Engineer: The target is a four-helix bundle copper-binding protein from Bacteroidota. Its site is a mostly helical surface that includes a short loop.

Target sequence: MIWNKAIYDTLTGCAALCDETATESSRSNDIENWYRFIFLNLDCADLCRQVAMLYVRGSENTRLLAQACIDVCEKCAGEAQQFSSERAQQVYAMCQQTILSCSKILSMSTGDEPSAPTQATPASLFYGIDLRDALYN

Starting minibinder, 80 residues: FKSGLSRPSLRARGQVFKQFVRLFARRNGVEAEVDASTFENFPGFVDEFSARLSPKDRRLFRRLAAKLQPYAEEIAEALR

Computed backbone of the complex, before any changes:
Amino acid sequence: MIWNKAIYDTLTGCAALCDETATESSRSNDIENWYRFIFLNLDCADLCRQVAMLYVRGSENTRLLAQACIDVCEKCAGEAQQFSSERAQQVYAMCQQTILSCSKILSMSTGDEPSAPTQATPASLFYGIDLRDALYN
Amino acid sequence: FKSGLSRPSLRARGQVFKQFVRLFARRNGVEAEVDASTFENFPGFVDEFSARLSPKDRRLFRRLAAKLQPYAEEIAEALR
């Protein structure tokens, strides 16, 4: 299985940032306004890690989870915009980068199946290999 | 139940709960301490701590704690 190290690093980096952000955000005295952001970050981190693992394994289910990851990253990025902290700005940027990486996963999957579902074939796929991180987890 | 969450994810959830307890303890003038043993009897801790909170904070705290309860045993293991 050929997999792209940059995509993997984006997913694992996003997961780490989101976990750190949830912890940092939970120190706020204004929990009523922050709790949604806290739990979205925890969910986003979990999804990012799962997509990364399925992606490296070449699982047929990678694209299903990648779509869910996009949806949650969009919610997390949107919530981040309600806050002006430097950390929230970092989450916004990282979630946007993660959405792009997951979109690349979806594009590569549609290019491999001869009897693809109703989903249209997107632009040309991009592949990369970096064995250094293949066994990281 | 095993969630399959990574140790960093479990530790993040533990830290989030610790901060929730610190916040609600401060808002209600009570004292509380969270460590790995807290997660070993998580429902017991939540019941005992929340009983010392105002009715509004009790409801909110229990709602937040419920989101973490499925992971309690794994969090305890991750914090040892």
């Amino acid at each position: 299985m050929i997999w792209n190290k940059a995509i993997y690093d984006t997913l694992t980096g996003c997961a780490a940032l989101c976990d750190e952000t949830a912890t940092e955000s939970s120190r706020s005295n204004d929990i009523e306004n922050w709790y949604r952001f806290i739990f979205l970050n925890l969910d986003c981190a979990d999804l990012c890690r799962q997509v990364a693992m399925l992606y490296v394994r070449g699982s047929e289910n990678t694209r299903l989870l990648a779509q869910a990851c996009i949806d949650v990253c969009e919610k997390c990025a949107g919530e981040a915009q309600q806050f002006s902290s430097e950390r929230a700005q970092q989450v916004y940027a990282m979630c946007q980068q993660t959405i792009l990486s997951c979109s690349k996963i979806l594009s590569m999957s549609t290019g491999d199946e001869p009897s693809a579902p109703t989903q249209a074939t997107p632009a040309s796929l991009f592949y990369g290999i970096d064995l250094r991180d293949a066994l990281y987890n | 139940f095993k969630s399959g969450l990574s140790r960093p994810s479990l530790r993040a959830r533990g830290q989030v709960f610790k901060q929730f307890v610190r916040l609600f303890a401060r808002r209600n003038g009570v004292e509380a301490e969270v460590d790995a043993s807290t997660f070993e009897n998580f429902p017991g801790f939540v019941d005992e701590f929340s009983a010392r909170l105002s009715p509004k904070d009790r409801r909110l705290f229990r709602r937040l704690a419920a989101k973490l309860q499925p992971y309690a045993e794994e969090i305890a293991e991750a914090l040892r």

How do they meet?

Analyst: Every structure and outcome here is computed, with nothing measured in an assay. Binder helix 1 lies across the target's hydrophobic I31, I38, F39 and L42, with polar target residues such as T23, S26, N29, E32 and D46 around them. Binder helix 4 rests against target E32, Y35 and F39.

Engineer: Each step is compared with the parent, the best design so far. Is binding enhanced by the binder substitution Q19N?

Analyst: Yes, predicted binding is greatly enhanced, and this becomes the parent. The helix 1 glutamine rests against target S26 and R27. Asparagine, one carbon shorter, hydrogen-bonds to target S26 and the backbone of T23, suggesting that its amide sits at a better distance. Binder F20 also reaches target S26, and the backbone of binder G4 hydrogen-bonds to target Q50.

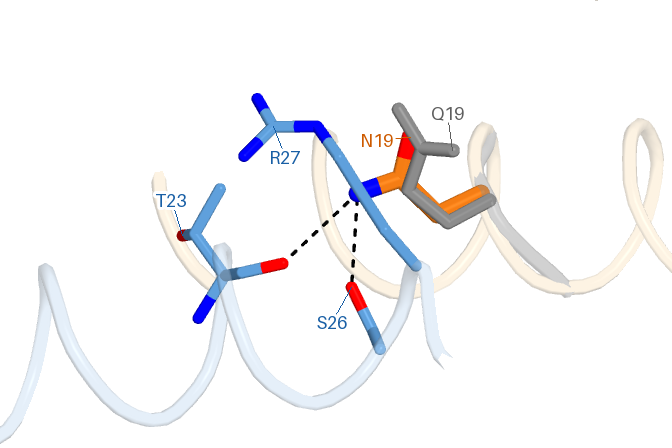
Q19N, with the old side chain in gray, the new one in orange and target T23, S26 and R27 in blue. Each close-up shows one of several predicted models, with close polar atoms joined by dashes; the description keeps to bonds found in a majority of the models.

Engineer: Does the V16H variant still hold onto the target as well as before?

Analyst: No, it is predicted to hold on far less well. In helix 1, valine nestles against target A22, S26 and I38. The variant has no reliable placement, so its contacts are unknown, but histidine is probably too large and polar for that space.

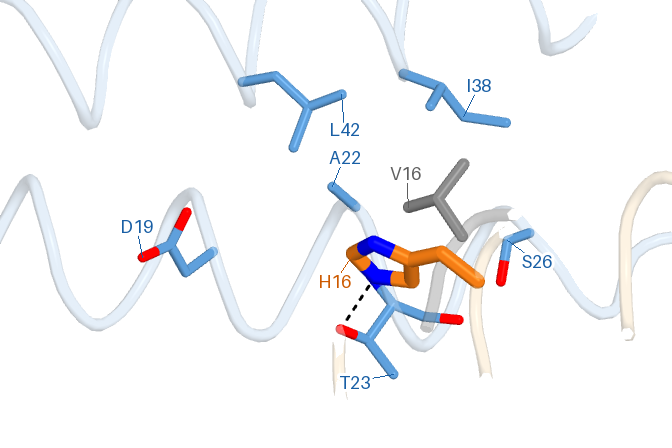
V16H among target D19, A22, T23, S26, I38 and L42.

Engineer: Tell me whether G44A/K67R leaves binding better or worse than the parent's.

Analyst: Neither; modelled binding looks about equal, so the parent stays. Binder position 44, in helix 3, makes no lasting target contact either way. At 67, in helix 4, arginine lies against target F39 as lysine does. The bond from binder G4 to target Q50 disappears at no evident cost.

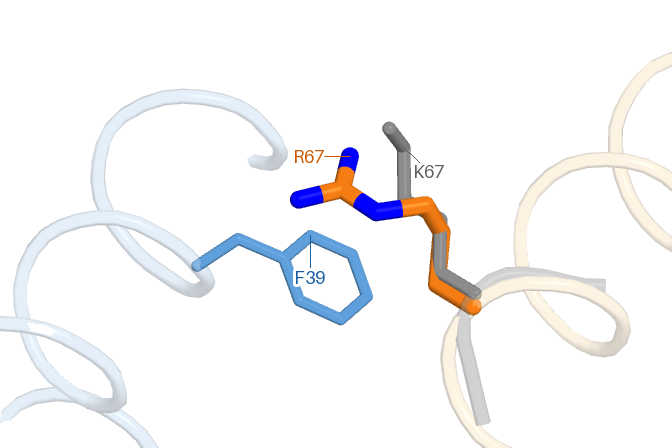
K67R beside target F39.

Engineer: Is binding enhanced by F42L?

Analyst: No, it is essentially unaltered in the prediction, and the substitution is not kept. Neither phenylalanine nor leucine at this helix 3 position touches the target consistently, which likely explains the indifference.

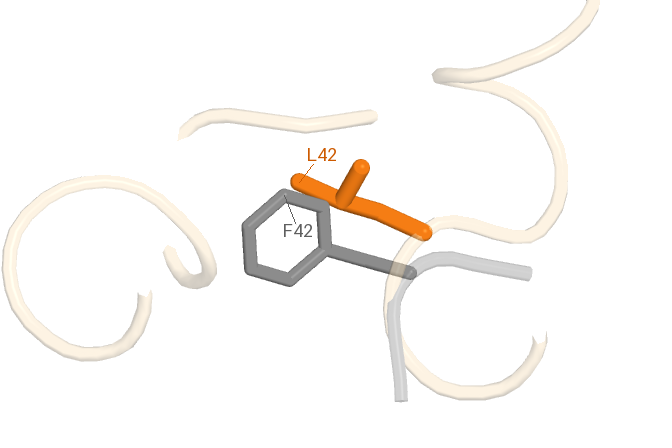
F42L, with no target residue near enough to be drawn.

Engineer: Does K67W hold on as well as the parent?

Analyst: No, its computed hold is weaker. Tryptophan still meets target F39, but binder F20 loses target S26 and binder G4 loses target Q50. The rigid ring may fit less easily than a flexible lysine and nudge the binder out of position.

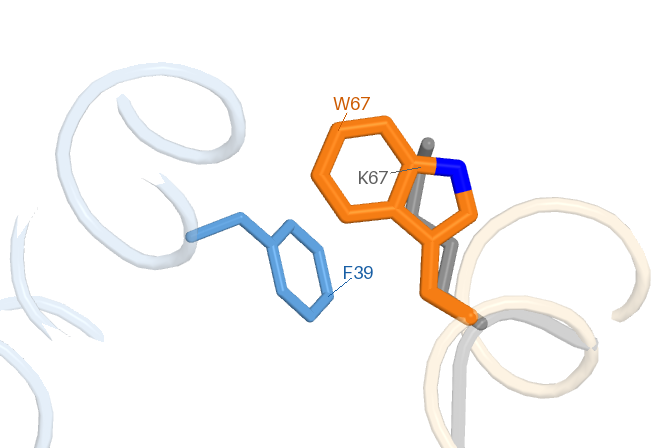
K67W next to target F39.

Engineer: Does R13W leave binding better or worse?

Analyst: Worse, by prediction. The helix 1 arginine leans on target L42 and forms a salt bridge with target D46. Tryptophan keeps L42 and adds target F39, but cannot pair with the acid. The extra hydrophobic contact apparently fails to repay the lost charge pair.

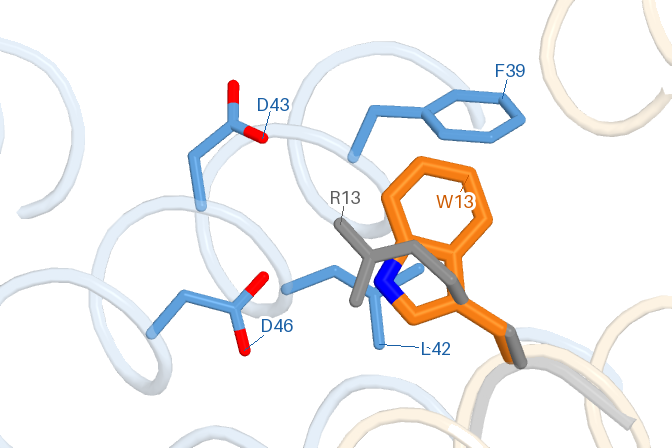
R13W with target F39, L42, D43 and D46.

Engineer: Is binding enhanced by L23V?

Analyst: Yes, predicted binding is enhanced, and V23 joins N19 in the parent. Leucine at this helix 1 position touches target N29 and I31. Valine keeps both and adds target R27 and S28, while the binder's own R27 settles against target N29. The smaller side chain plausibly lets the helix approach the target's loop more closely.

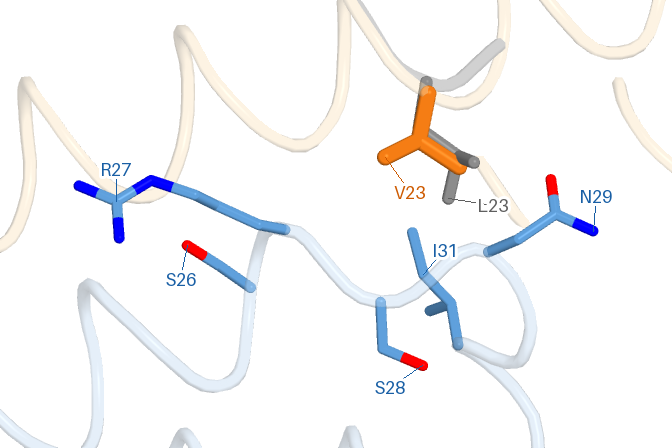
L23V against target S26, R27, S28, N29 and I31.

Engineer: Does N19S/K67A still hold on as well?

Analyst: No, it is expected to hold on far less well. Serine keeps the hydrogen bond to target S26 but loses the one to the target T23 backbone. Alanine still touches target F39, though it has little surface to offer. Either shortening could matter, and this pair cannot separate them.

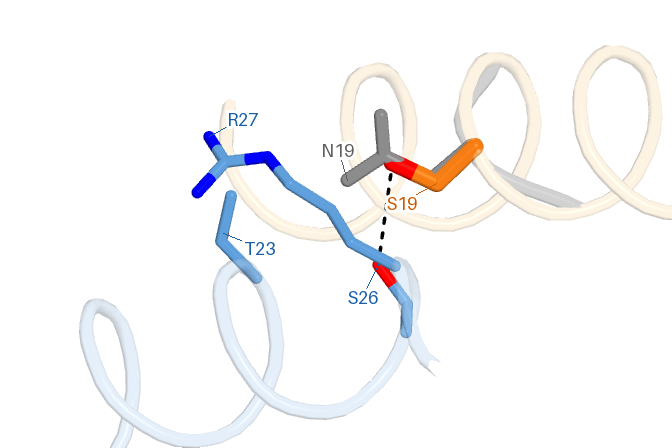
N19S near target T23, S26 and R27.

Engineer: Tell me whether R13D/K67M binds better or worse.

Analyst: Worse, as modelled. Aspartate only grazes target L42 and replaces the salt bridge to target D46 with a negative charge near an acidic surface. Methionine stays on target F39, while binder loop residues G4 and L5 lose their contacts. The charge reversal is a plausible cause, though methionine may contribute.

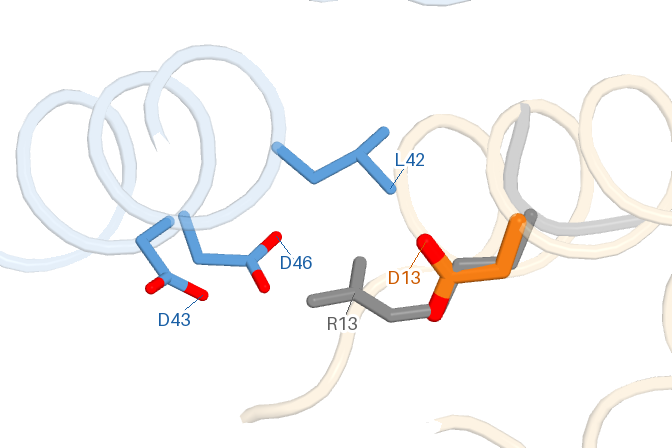
R13D facing target L42, D43 and D46.

Engineer: Is binding enhanced by K67R alone?

Analyst: No, computed binding is essentially unaltered, and lysine stays. Both residues lie against target F39, and their long, flexible, positively charged side chains seem interchangeable here.

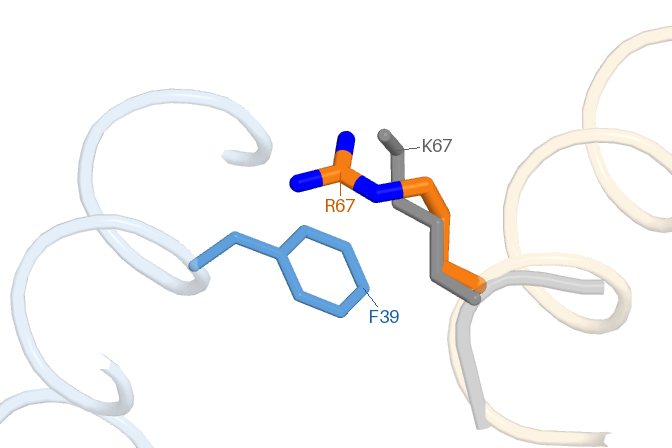
K67R alongside target F39.

Engineer: Does F24V/K67H keep the parent's hold?

Analyst: No, the predicted hold is weaker. In helix 1, phenylalanine rests on target I31, which valine scarcely reaches. Histidine keeps target F39 and adds a hydrogen bond to target Y35, but binder L68 comes away from F39. Thinner hydrophobic packing may outweigh the new bond, with neither substitution singled out.

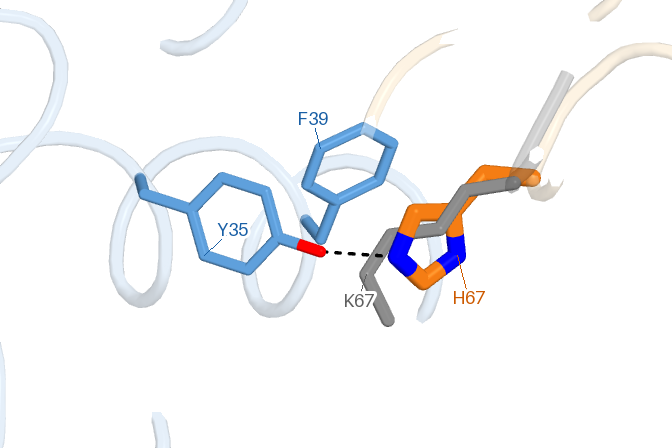
K67H with target Y35 and F39.

Engineer: Is binding better or worse with K67Y?

Analyst: Far worse, in the prediction. Tyrosine keeps target F39 and gains a hydrogen bond to target D43. Binder L64 takes over from L68 on F39, binder V23 loses target S28, and binder G4 loses target Q50. As with tryptophan, a ring here may shift the interface, although these contacts do not fully explain so large a drop.

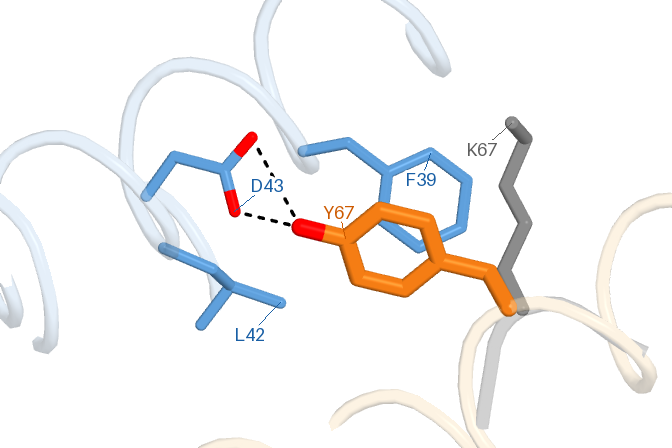
K67Y near target F39, L42 and D43.

Engineer: Is binding enhanced by R27P/K67R?

Analyst: No, modelled binding is diminished. Binder R27, in helix 1, forms a salt bridge with target E32 and a hydrogen bond to the target N29 backbone. Proline loses both and may distort the helix. Arginine at 67 keeps target F39 and is neutral alone on this parent, so proline is the likely cause.

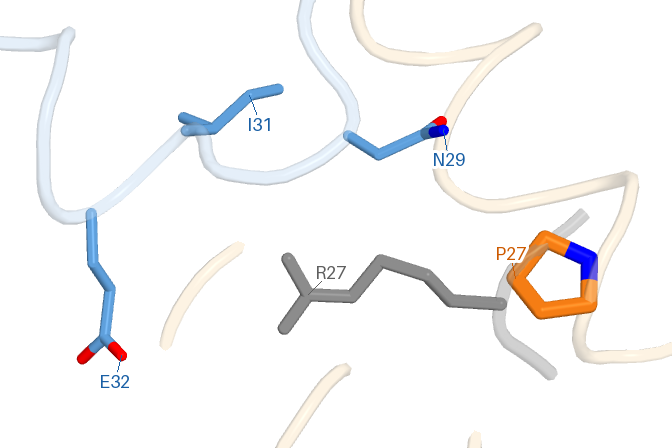
R27P beside target N29, I31 and E32.

Engineer: Does F20P hold onto the target as well as before?

Analyst: No, it is predicted to hold on far less well. Phenylalanine reaches from helix 1 to target S26, I31, I38 and F39, and with proline the binder cannot be placed with confidence. Proline removes the ring and a backbone hydrogen-bond donor, so both packing and helix probably suffer.

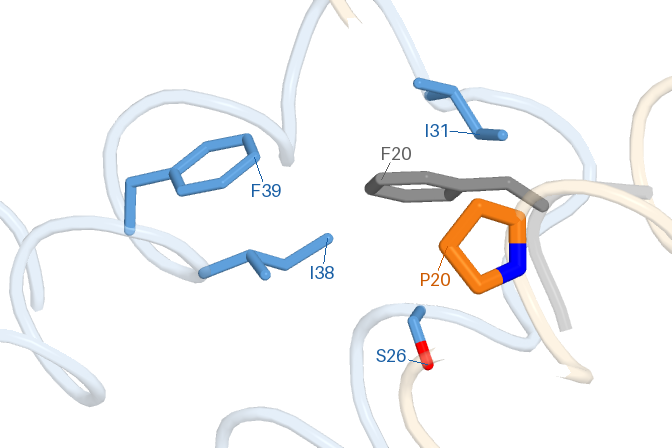
F20P laid onto the parent's pose, with target S26, I31, I38 and F39.

Engineer: Tell me whether A12G/F20E leaves binding better or worse.

Analyst: Far worse, as computed. In the parent, binder A12 touches target D19 and binder F20 covers the hydrophobic patch. The variant's bound arrangement is uncertain. Burying glutamate in that patch should be costly, and glycine may loosen helix 1, but their shares are unknown.

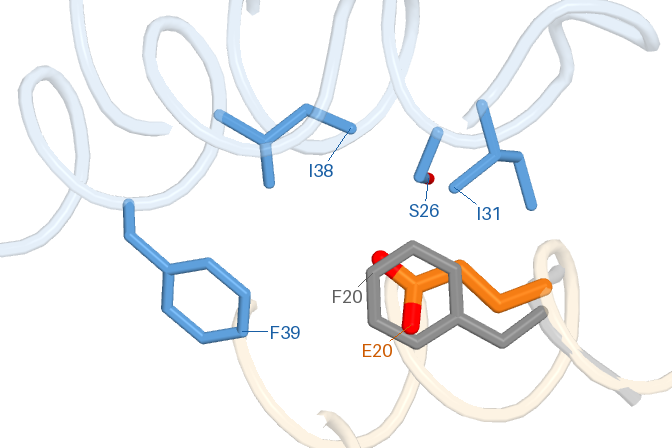
F20E overlaid on the parent's pose, among target S26, I31, I38 and F39.

Engineer: Is binding enhanced by R13K/E74D?

Analyst: Yes, predicted binding is enhanced, and both substitutions enter the parent. Lysine preserves arginine's contact with target L42 and its salt bridge to target D46, and binder V16 now reaches L42 too. Position 74, in helix 4, has no stable target contact before or after. Lysine may allow a snugger fit, but neither substitution appears alone, so the gain belongs to the pair.

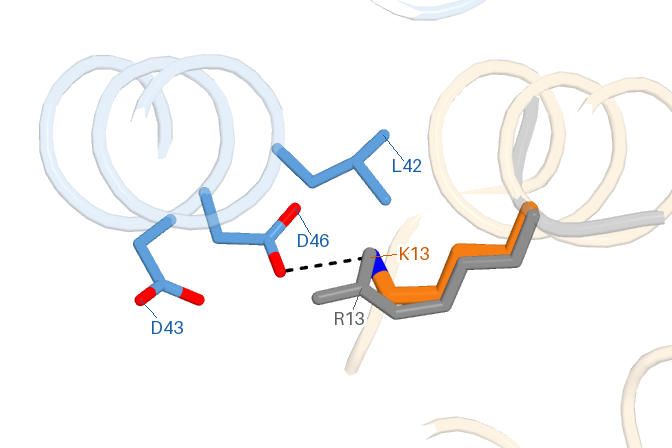
R13K facing target L42, D43 and D46.

Engineer: Does R26W still hold on as well?

Analyst: Yes, about as well by prediction, so the parent stays. The helix 1 arginine only brushes target R27 and N29. Tryptophan settles on N29, while binder R27 loses its packing there, so the changes may cancel.

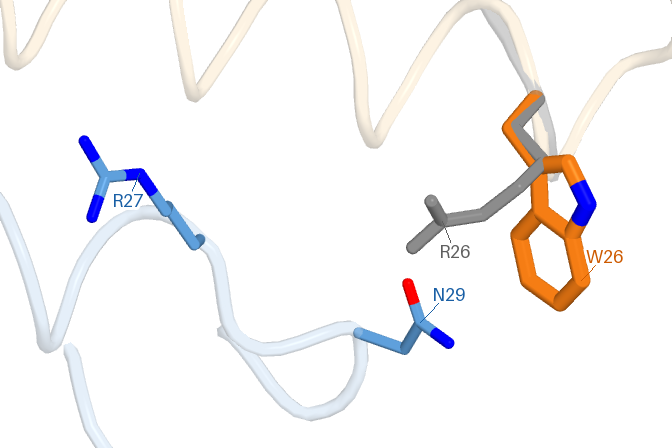
R26W next to target R27 and N29.

Engineer: Which design ranks highest overall?

Analyst: The one carrying R13K/Q19N/L23V/E74D. It is predicted to bind far better than the start, with a confidently modelled interface.

Its sequence is: FKSGLSRPSLRAKGQVFKNFVRVFARRNGVEAEVDASTFENFPGFVDEFSARLSPKDRRLFRRLAAKLQPYAEDIAEALR

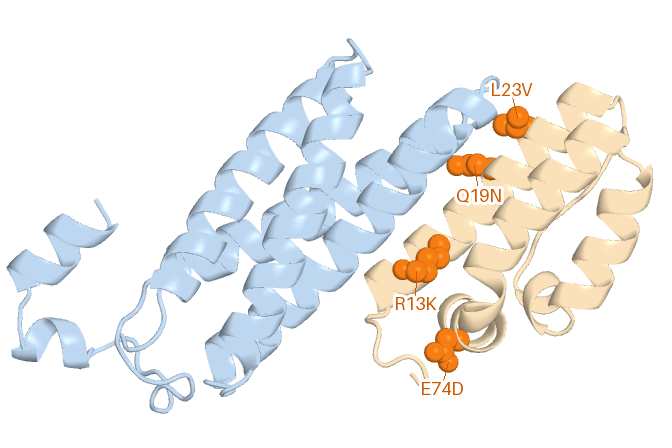
The final complex, with the target pale blue, the binder pale orange and the side chains that differ from the start as orange spheres.

Engineer: What does this target want from a binder?

Analyst: The predictions favor a closely fitting helix 1 with a hydrophobic middle: compact V16 against target A22 and I38, aromatic F20 across target I31, I38 and F39, and valine rather than leucine at 23 beside the loop. Binder F24 adds cover on target I31. Around these, they favor asparagine at 19 for hydrogen bonds to target T23 and S26, a positive charge at 13 for target D46, and arginine at 27 for target E32. On helix 4, binder L64 and L68 cover target Y35 and F39, and position 67 suits a flexible lysine or arginine.

The substitutions at binder 26, 42 and 44 make little computed difference. The predictions argue against histidine at 16, large aromatic rings at 67, proline at 20 or 27, and giving up the positive charge at 13, even in exchange for extra contacts.